The target was a copper amine oxidase-like N-terminal domain-containing protein from a bioreactor metagenome, and its sequence may represent just one domain.

Target sequence: MLKRKIIITIGATTMTAGTDTVTLDAPAYINADSYTMLPVRAIAESFGATVTWDAASKTVTVLSGQRIISMTIGSKTMYINGTPVAMNTAAAITSDRTFLPVRDLANALGISAINWTEASGTVTLN

The starting binder was an antibody Fv: VH: QVQLQQSGAELARPGASVKLSCKASGYTFTKYWMSWVKQRTGQGLEWIGENDAKTGIAYHNEKFRGKATLTADKSSSTAYVQLSSLTSEDSAVYFCARNTKEVMFLYWGQGTLVTVSA VL: DVLMTQTPLSLPVSLGDQASISCRSSQSLLNFNGNNNLEWYLQKPGQSPKLLIYKGSNRASGVPDRFSGSGSGTDFTLKISRVEAEDLGVYYCFQYFQPSLTFGGGTKLEIK

Predicted structure:
Amino acid sequence: MLKRKIIITIGATTMTAGTDTVTLDAPAYINADSYTMLPVRAIAESFGATVTWDAASKTVTVLSGQRIISMTIGSKTMYINGTPVAMNTAAAITSDRTFLPVRDLANALGISAINWTEASGTVTLN
Amino acid sequence: QVQLQQSGAELARPGASVKLSCKASGYTFTKYWMSWVKQRTGQGLEWIGENDAKTGIAYHNEKFRGKATLTADKSSSTAYVQLSSLTSEDSAVYFCARNTKEVMFLYWGQGTLVTVSA
Amino acid sequence: DVLMTQTPLSLPVSLGDQASISCRSSQSLLNFNGNNNLEWYLQKPGQSPKLLIYKGSNRASGVPDRFSGSGSGTDFTLKISRVEAEDLGVYYCFQYFQPSLTFGGGTKLEIK
Repeated sequence: MLKRKIIITIGATTMTAGTDTVTLDAPAYINADSYTMLPVRAIAESFGATVTWDAASKTVTVLSGQRIISMTIGSKTMYINGTPVAMNTAAAITSDRTFLPVRDLANALGISAINWTEASGTVTLN
Repeated sequence: QVQLQQSGAELARPGASVKLSCKASGYTFTKYWMSWVKQRTGQGLEWIGENDAKTGIAYHNEKFRGKATLTADKSSSTAYVQLSSLTSEDSAVYFCARNTKEVMFLYWGQGTLVTVSA
Repeated sequence: DVLMTQTPLSLPVSLGDQASISCRSSQSLLNFNGNNNLEWYLQKPGQSPKLLIYKGSNRASGVPDRFSGSGSGTDFTLKISRVEAEDLGVYYCFQYFQPSLTFGGGTKLEIK
């Protein structure tokens, strides 16, 4: 897995991935249940993962190293190598992009370091 | 037995908005998403987007974000597309189509002609 | 966006001929599960499109076996073994694997 520091701020149209600036098609946001929602493709691809979408089944699949992660829009269950993982809020489409809560996306990608900076609304992933 | 019945033709002026309907029957309306597809006269097909009547989630072709607003009314089993700020480029036939878990457009409405003229 | 290129744009045939229509995508449509997220539709004049083939090669219910889809990844082919009058119209491929789902430009199957 590509090791990078991701810095993403609520509402911003860009994020930092290592030394790169990545344009976001849809910004991170806080949903109605107060979970921080991150764009799956932008984050996953910044760690070198491959992302595919099946619009008929509404399923996003992420391949990251040996991990195959799948999530269906509207479900609170994602799968990591076929093993169900419960989420507190469902996978969602917002602004035409797929989002997951920060902790579940980090778990899916094997990211262990999450930092939240309240003053700026900024998430840092390592 | 699945049927998608679309509203009648619309004639509109530039700058106006129109709202097209697609009434569904023969299935549980909230179980499947509804897509909208545009076809200008003598031209190909363009996917506009789709939405889920159950949750209100919408997914758009980027080209139509801001142009098309997709909604649904559960009580009447009716999907809607609202087209805003109309121009001559919006003159087209608009189809609704329902997916399955394996197929994007299994069932289609008959299409609604929208004509935008000064 | 994924560019979907169909060839030819117009395909004149005699009834009973074999017809072959190509669809090429700018990116692979092959899913991790081995399925291709590629569909074929026929639109007859004045009608709504009708599904012919899904997942690249599966015939939809009620579609005659003279229609077959083949290919994988970026290159797909629709074949009609013996063209009948009811087969005339415009054929579209469609991808639903990458964001901003896209149709091919269409291939008009018509009588010579």

The site centred on a strand and loop running from T50 to K58, flanked by T61 to L63, I93, D96 and the helical residue R41. Target residues carry no prefix here, while H: and L: mark the binder's heavy and light chains, numbered sequentially along each chain rather than by an antibody scheme. Every structure and binding outcome came from computation, with nothing measured. Each step was compared with the parent sequence, the best design up to that point.

The first step combined L:N37Q in CDR-L1 with L:F97L in CDR-L3. L:N37 had hydrogen-bonded to D54, while L:F97 lay against T52 and made a backbone hydrogen bond with W53. The pair was predicted to be harmless, with no clear gain, and the parent sequence stayed. Glutamine touched D54 and bonded to the W53 backbone, leucine preserved the phenylalanine's contacts, and L:N31 gained a bond to T52. These contacts apparently needed no aromatic ring at L:97.

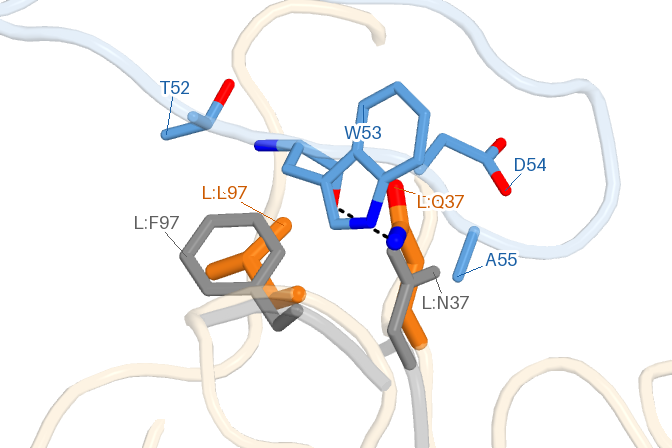
L:F97L and L:N37Q beside T52 through A55, with old side chains gray, new ones orange and target residues blue. Only one of the repeated predictions is pictured each time, with dashes for its possible hydrogen bonds; the text counts only contacts that most of the models share.

L:N37K then put a positive charge on the D54 partner. This variant was predicted to bind worse. Lysine did form a salt bridge with D54, but the L:Y96 backbone bond to A55, the H:Y59 bond to W53 and the L:F32 contact with T52 disappeared. Accommodating the long side chain may have cost more than the charge pair returned.

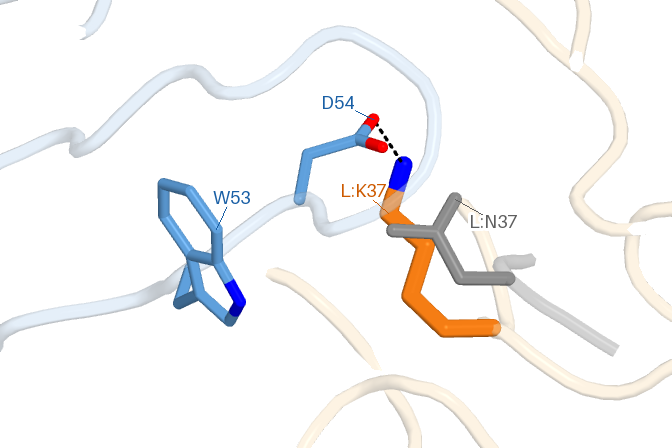
L:N37K with W53 and D54.

L:F32H changed a CDR-L1 ring that rested on T50, T52, T61 and L63. Predicted binding was about the same, and the edit was not kept. Histidine held T61 and L63 and exchanged T50 and T52 for I68, suggesting that this patch could accept a smaller, more polar ring.

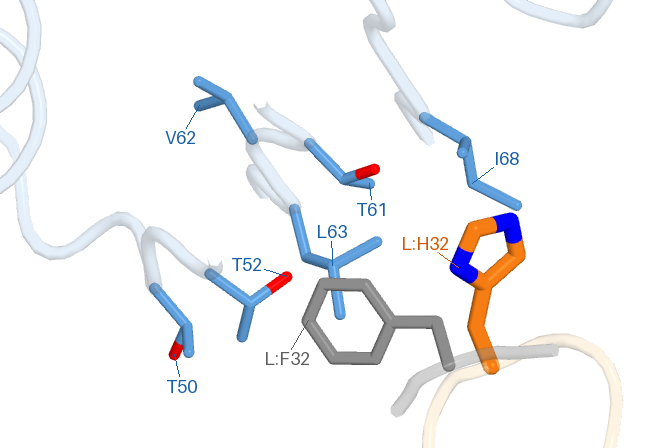
L:F32H among T50, T52, T61, L63 and I68.

L:Y96N replaced a CDR-L3 tyrosine that covered D54, A55 and A56 and bonded backbone to backbone with A55. It was predicted to be harmless but was not adopted. Asparagine retained only the backbone bond, and the W53 bonds from H:Y59 and L:F97 lapsed. The tyrosine ring evidently contributed less than its footprint implied.

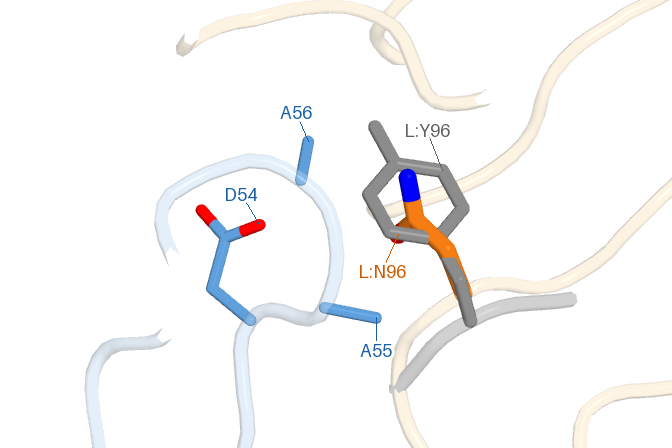
L:Y96N next to D54, A55 and A56.

L:F97N revisited the phenylalanine that touched T52 and paired with the W53 backbone. The design was predicted to bind better and became the parent sequence. Asparagine kept both interactions, while L:N31 gained hydrogen bonds to T52 and the W53 backbone, and L:F32 reached V51. H:Y59 lost contact with I93. A compact polar residue may have let CDR-L1 settle against the strand, a benefit showing up mainly in its neighbours.

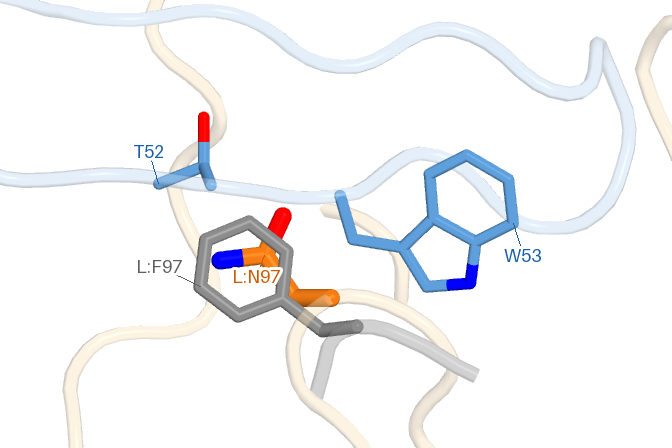
L:F97N alongside T52 and W53.

The next step paired H:W33Q, at a tryptophan lying against K58, with L:Y96M, at the tyrosine over D54 to A56. Together they were predicted to make little difference, and neither was retained. Glutamine still touched K58, and methionine kept the A55 backbone bond and the A56 contact. Both large rings seemed replaceable, although opposing effects could have cancelled.

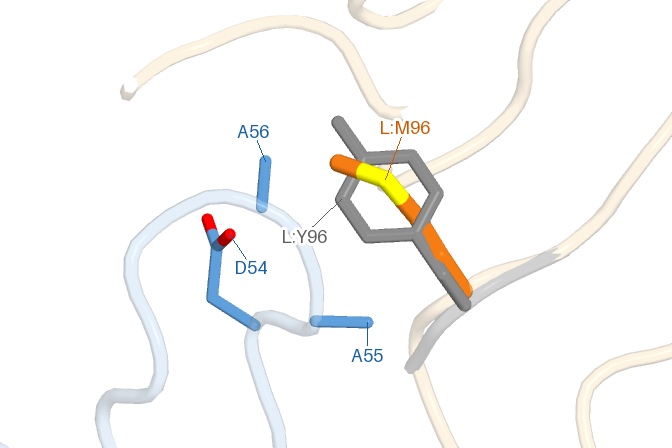
L:Y96M with D54, A55 and A56.

H:E50K reversed the charge of the glutamate salt-bridged to K58, and H:V103P altered a CDR-H3 residue that only grazed A56. This combination was predicted to bind far worse. No reliable complex emerged, so new contacts could not be read. Repulsion between the lysines was a likely cause, but proline could also have distorted the loop.

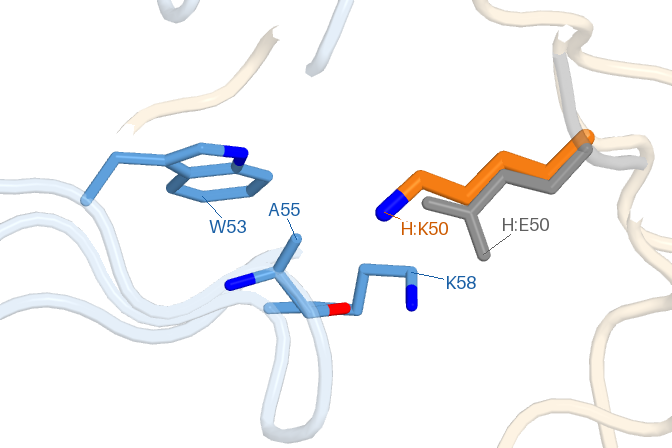
H:E50K near W53, A55 and K58, with the variant overlaid on the parent's pose.

L:N31T changed the asparagine bonded to T52 and the W53 backbone, accompanied by L:Y96N at the tyrosine covering D54 to A56. The edits were predicted to be very harmful. Threonine made no stable contact, and L:F32 lost V51 and its backbone bond to T52, though L:N96 still bonded to A55. Because L:Y96N had been tolerated alone in an earlier parent sequence, suspicion fell on L:N31T, whose shorter, branched side chain probably could not replace the amide.

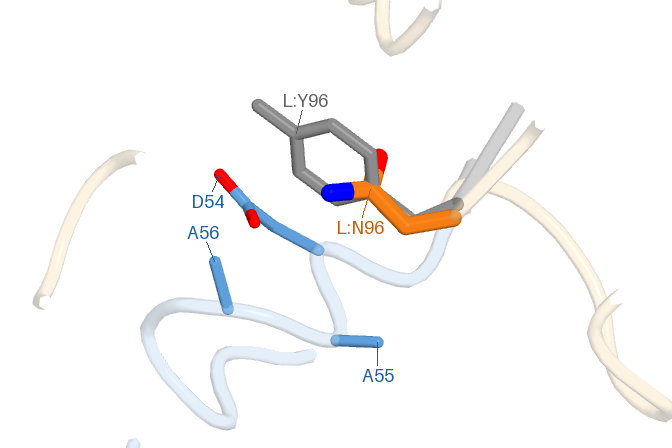
L:Y96N beside D54, A55 and A56.

H:W33R placed arginine where tryptophan met K58, while H:Y59F removed the hydroxyl from a tyrosine that bonded to W53 and leaned on W53 and D96. Much worse binding was predicted, and the binder had no dependable placement. A positive charge beside K58 was a plausible culprit. The H:Y59 bond had lapsed without penalty in other variants, but this step could not separate the edits.

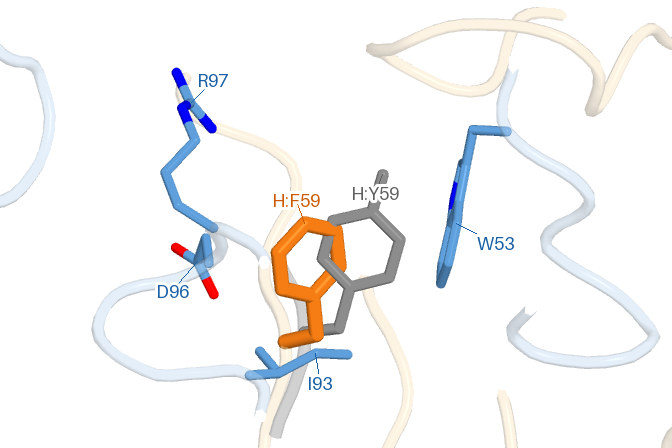
H:Y59F near W53, I93, D96 and R97, with the variant superimposed on the parent's pose.

L:L30F enlarged a leucine that just brushed T52, and L:Y96M again replaced the tyrosine over D54 to A56. The pair was predicted to be helpful, and both edits entered the parent sequence. Phenylalanine remained at the fringe, methionine held A56 and the A55 backbone bond, and L:N37 regained a bond to D54. Other contacts were lost, including the H:Y59 bond to W53, so the interface offered no clear explanation and neither edit could take sole credit.

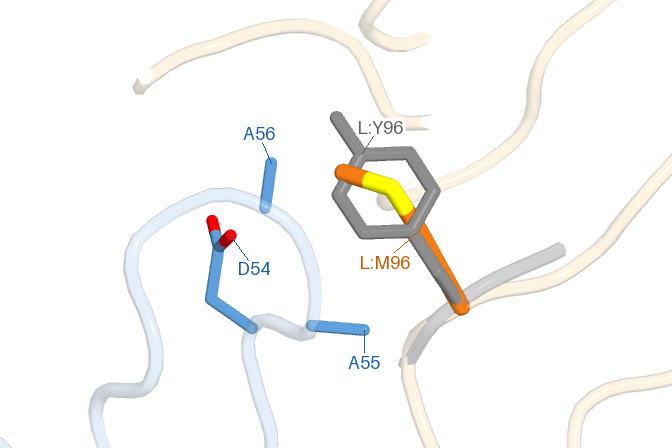
L:Y96M against D54, A55 and A56.

L:N37S shortened the asparagine now bonded to both D54 and the W53 backbone, while L:L101I reshaped a leucine touching A55. The resulting design was predicted to bind far worse. Serine lost those bonds and scarcely reached W53, whereas isoleucine still met A55. Insufficient reach at L:37 was the more visible explanation, though isoleucine's branching might also have mattered.

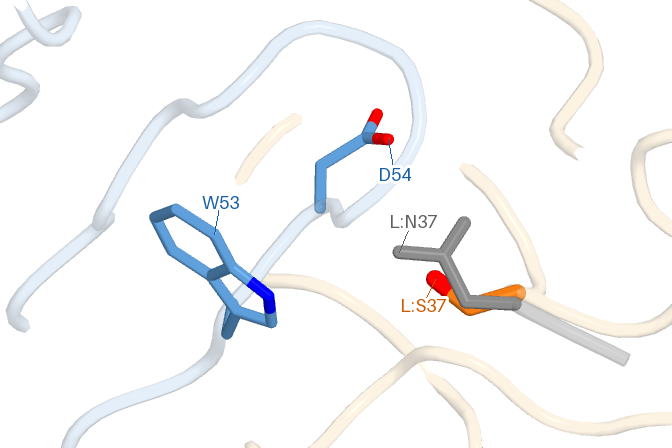
L:N37S with W53 and D54.

L:N97Y and L:L101F introduced aromatic rings at the asparagine adjoining T52 and W53 and at the leucine against A55. They were predicted to be strongly harmful. The modelled complex was too uncertain to interpret, but added bulk may have crowded CDR-L3 where it followed the target backbone.

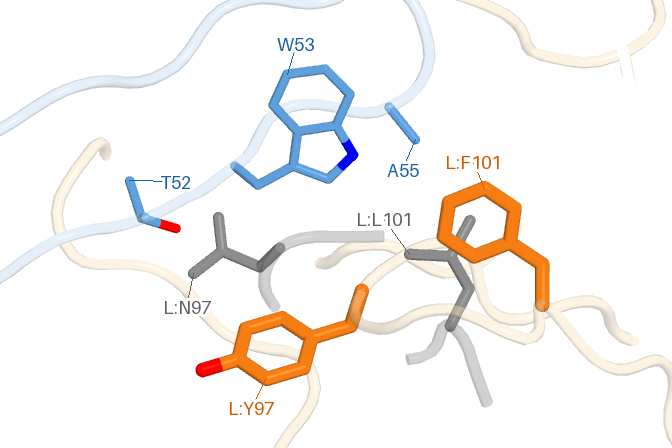
L:L101F and L:N97Y near T52, W53 and A55.

L:F30L restored leucine at the fringe of T52, and L:F32W enlarged the ring that covered T50, T52, T61 and L63 and made a backbone bond to T52. The prediction was for far worse binding. Tryptophan bonded to T61 and touched L63 and I68, but left T50 and T52. L:N31 lost its bond to W53, and L:N33 and L:N37 lost theirs to D54. The larger ring may have displaced CDR-L1, although the reversion could have shared the blame.

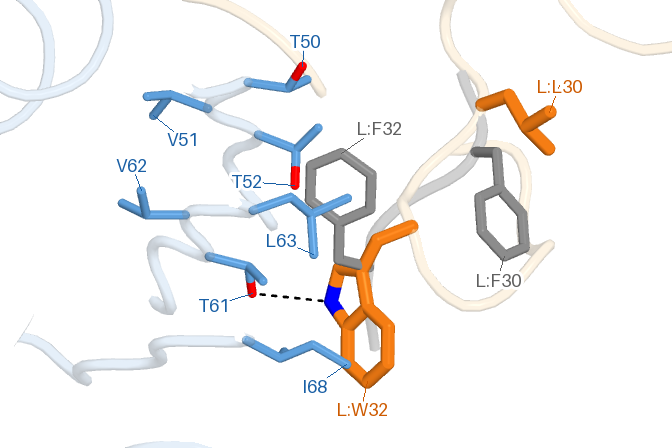
L:F32W and L:F30L by T50 through T52, T61 through L63, and I68.

H:I57Q changed a CDR-H2 isoleucine resting on I93, and L:P99L replaced a proline that only skimmed R41 and W53. This design was predicted to bind better and became the parent sequence. Glutamine touched A92 and bonded to the I93 backbone, leucine nestled against W53, R97 and T98, and H:Y59 recovered its W53 bond. Satisfying a backbone group and filling an underused hollow could each have helped, outweighing lost bonds such as L:N37 to D54.

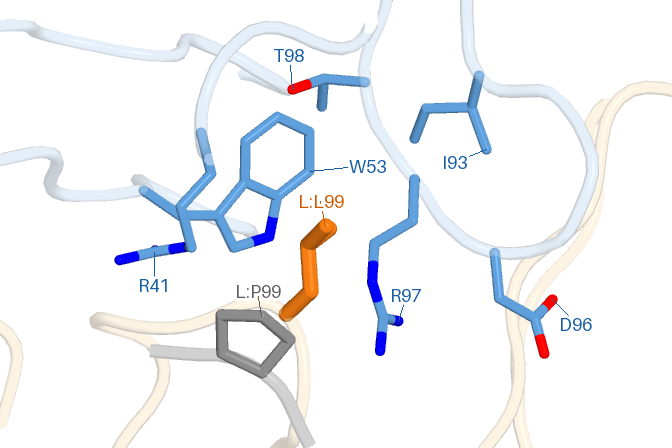
L:P99L among R41, W53, I93, D96, R97 and T98.

L:F32Y added a hydroxyl to the ring spanning T50 to T52, T61 and L63. It was predicted to be harmless without improving binding, so phenylalanine stayed. Tyrosine kept the existing contacts and added a hydrogen bond to T50, which perhaps merely replaced one with water.

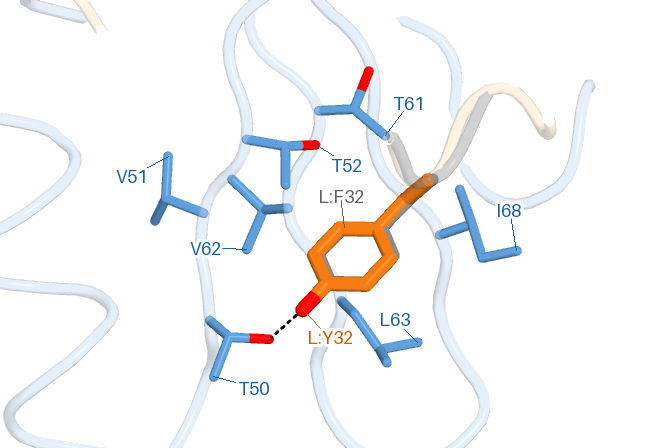
L:F32Y over T50 through T52, T61 through L63, and I68.

H:T100L altered a threonine marginally touching A56, while L:L99I changed the leucine against W53, R97 and T98. The variant was predicted to bind much worse. H:L100 remained peripheral, but isoleucine reached only W53, and the H:Q57 and H:Y59 hydrogen bonds vanished. Branching nearer the backbone probably suited this hollow poorly, though an effect of H:T100L on CDR-H3 could not be excluded.

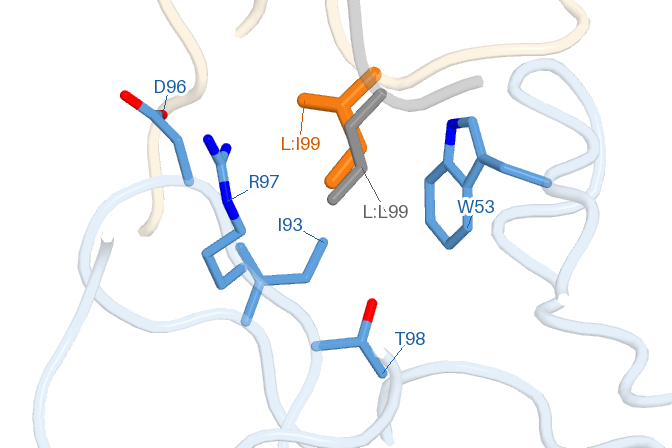
L:L99I with W53, I93, D96, R97 and T98.

L:F32V shrank the ring spanning T50 to T52, T61 and L63, and L:N97Y enlarged the asparagine beside T52 and W53. These edits were predicted to be very harmful. Valine retained only T61 and L63. Tyrosine kept the asparagine's contacts, yet L:N31 lost its bonds to the strand and L:M96 its bond to A55. Too little coverage at L:32, too much bulk at L:97, or both may have loosened the fit.

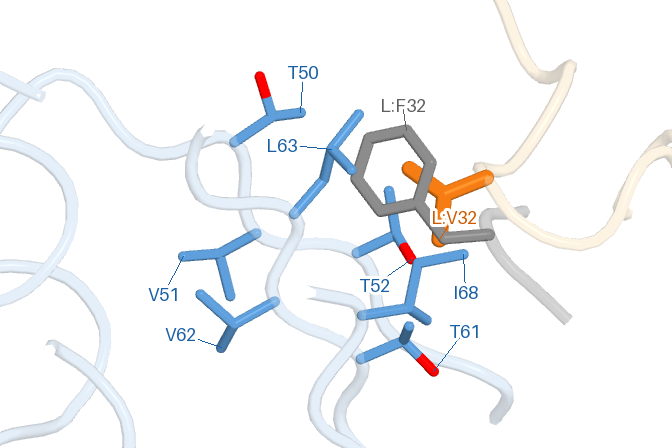
L:F32V facing T50 through T52, T61 through L63, and I68.

The best design overall carried H:I57Q, L:L30F, L:Y96M, L:F97N and L:P99L. It was predicted to bind far better than the start, with a confidently modelled interface.

Final sequence: VH: QVQLQQSGAELARPGASVKLSCKASGYTFTKYWMSWVKQRTGQGLEWIGENDAKTGQAYHNEKFRGKATLTADKSSSTAYVQLSSLTSEDSAVYFCARNTKEVMFLYWGQGTLVTVSA VL: DVLMTQTPLSLPVSLGDQASISCRSSQSLFNFNGNNNLEWYLQKPGQSPKLLIYKGSNRASGVPDRFSGSGSGTDFTLKISRVEAEDLGVYYCFQMNQLSLTFGGGTKLEIK

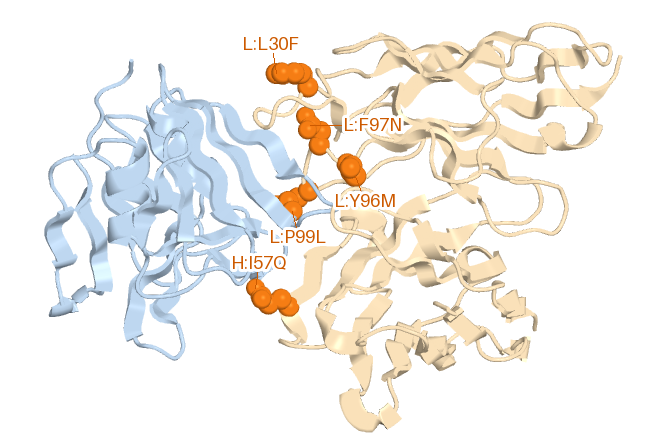
The final complex, with the target pale blue, the binder pale orange and side chains differing from the start as orange spheres.

The predictions favored a binder that followed the target's T52 to A56 stretch closely, with backbone bonds from L:96 and L:97 and amide side chains at L:31, L:33 and L:37. Asparagine was preferred at L:97, while L:96 accepted varied side chains. The T50, T61 and L63 patch suited a single ring at L:32, whether phenylalanine, tyrosine or histidine. Leucine at L:99 fitted against W53, R97 and T98, and glutamine at H:57 met the I93 backbone, a pair favored together, as were phenylalanine at L:30 and methionine at L:96. Glutamate at H:50 complemented K58, while H:Y59 and the untested H:H60 and H:R65 gathered around D96.

The predictions argued against lysine at L:37 despite its salt bridge. Less certainly, since these edits came in pairs, they disfavored positive charge near K58, shorter side chains at L:31 and L:37, tryptophan or valine at L:32, added aromatic bulk at L:97 and L:101, and isoleucine at L:99. A new contact tended to be favored only when the surrounding network along the strand largely survived.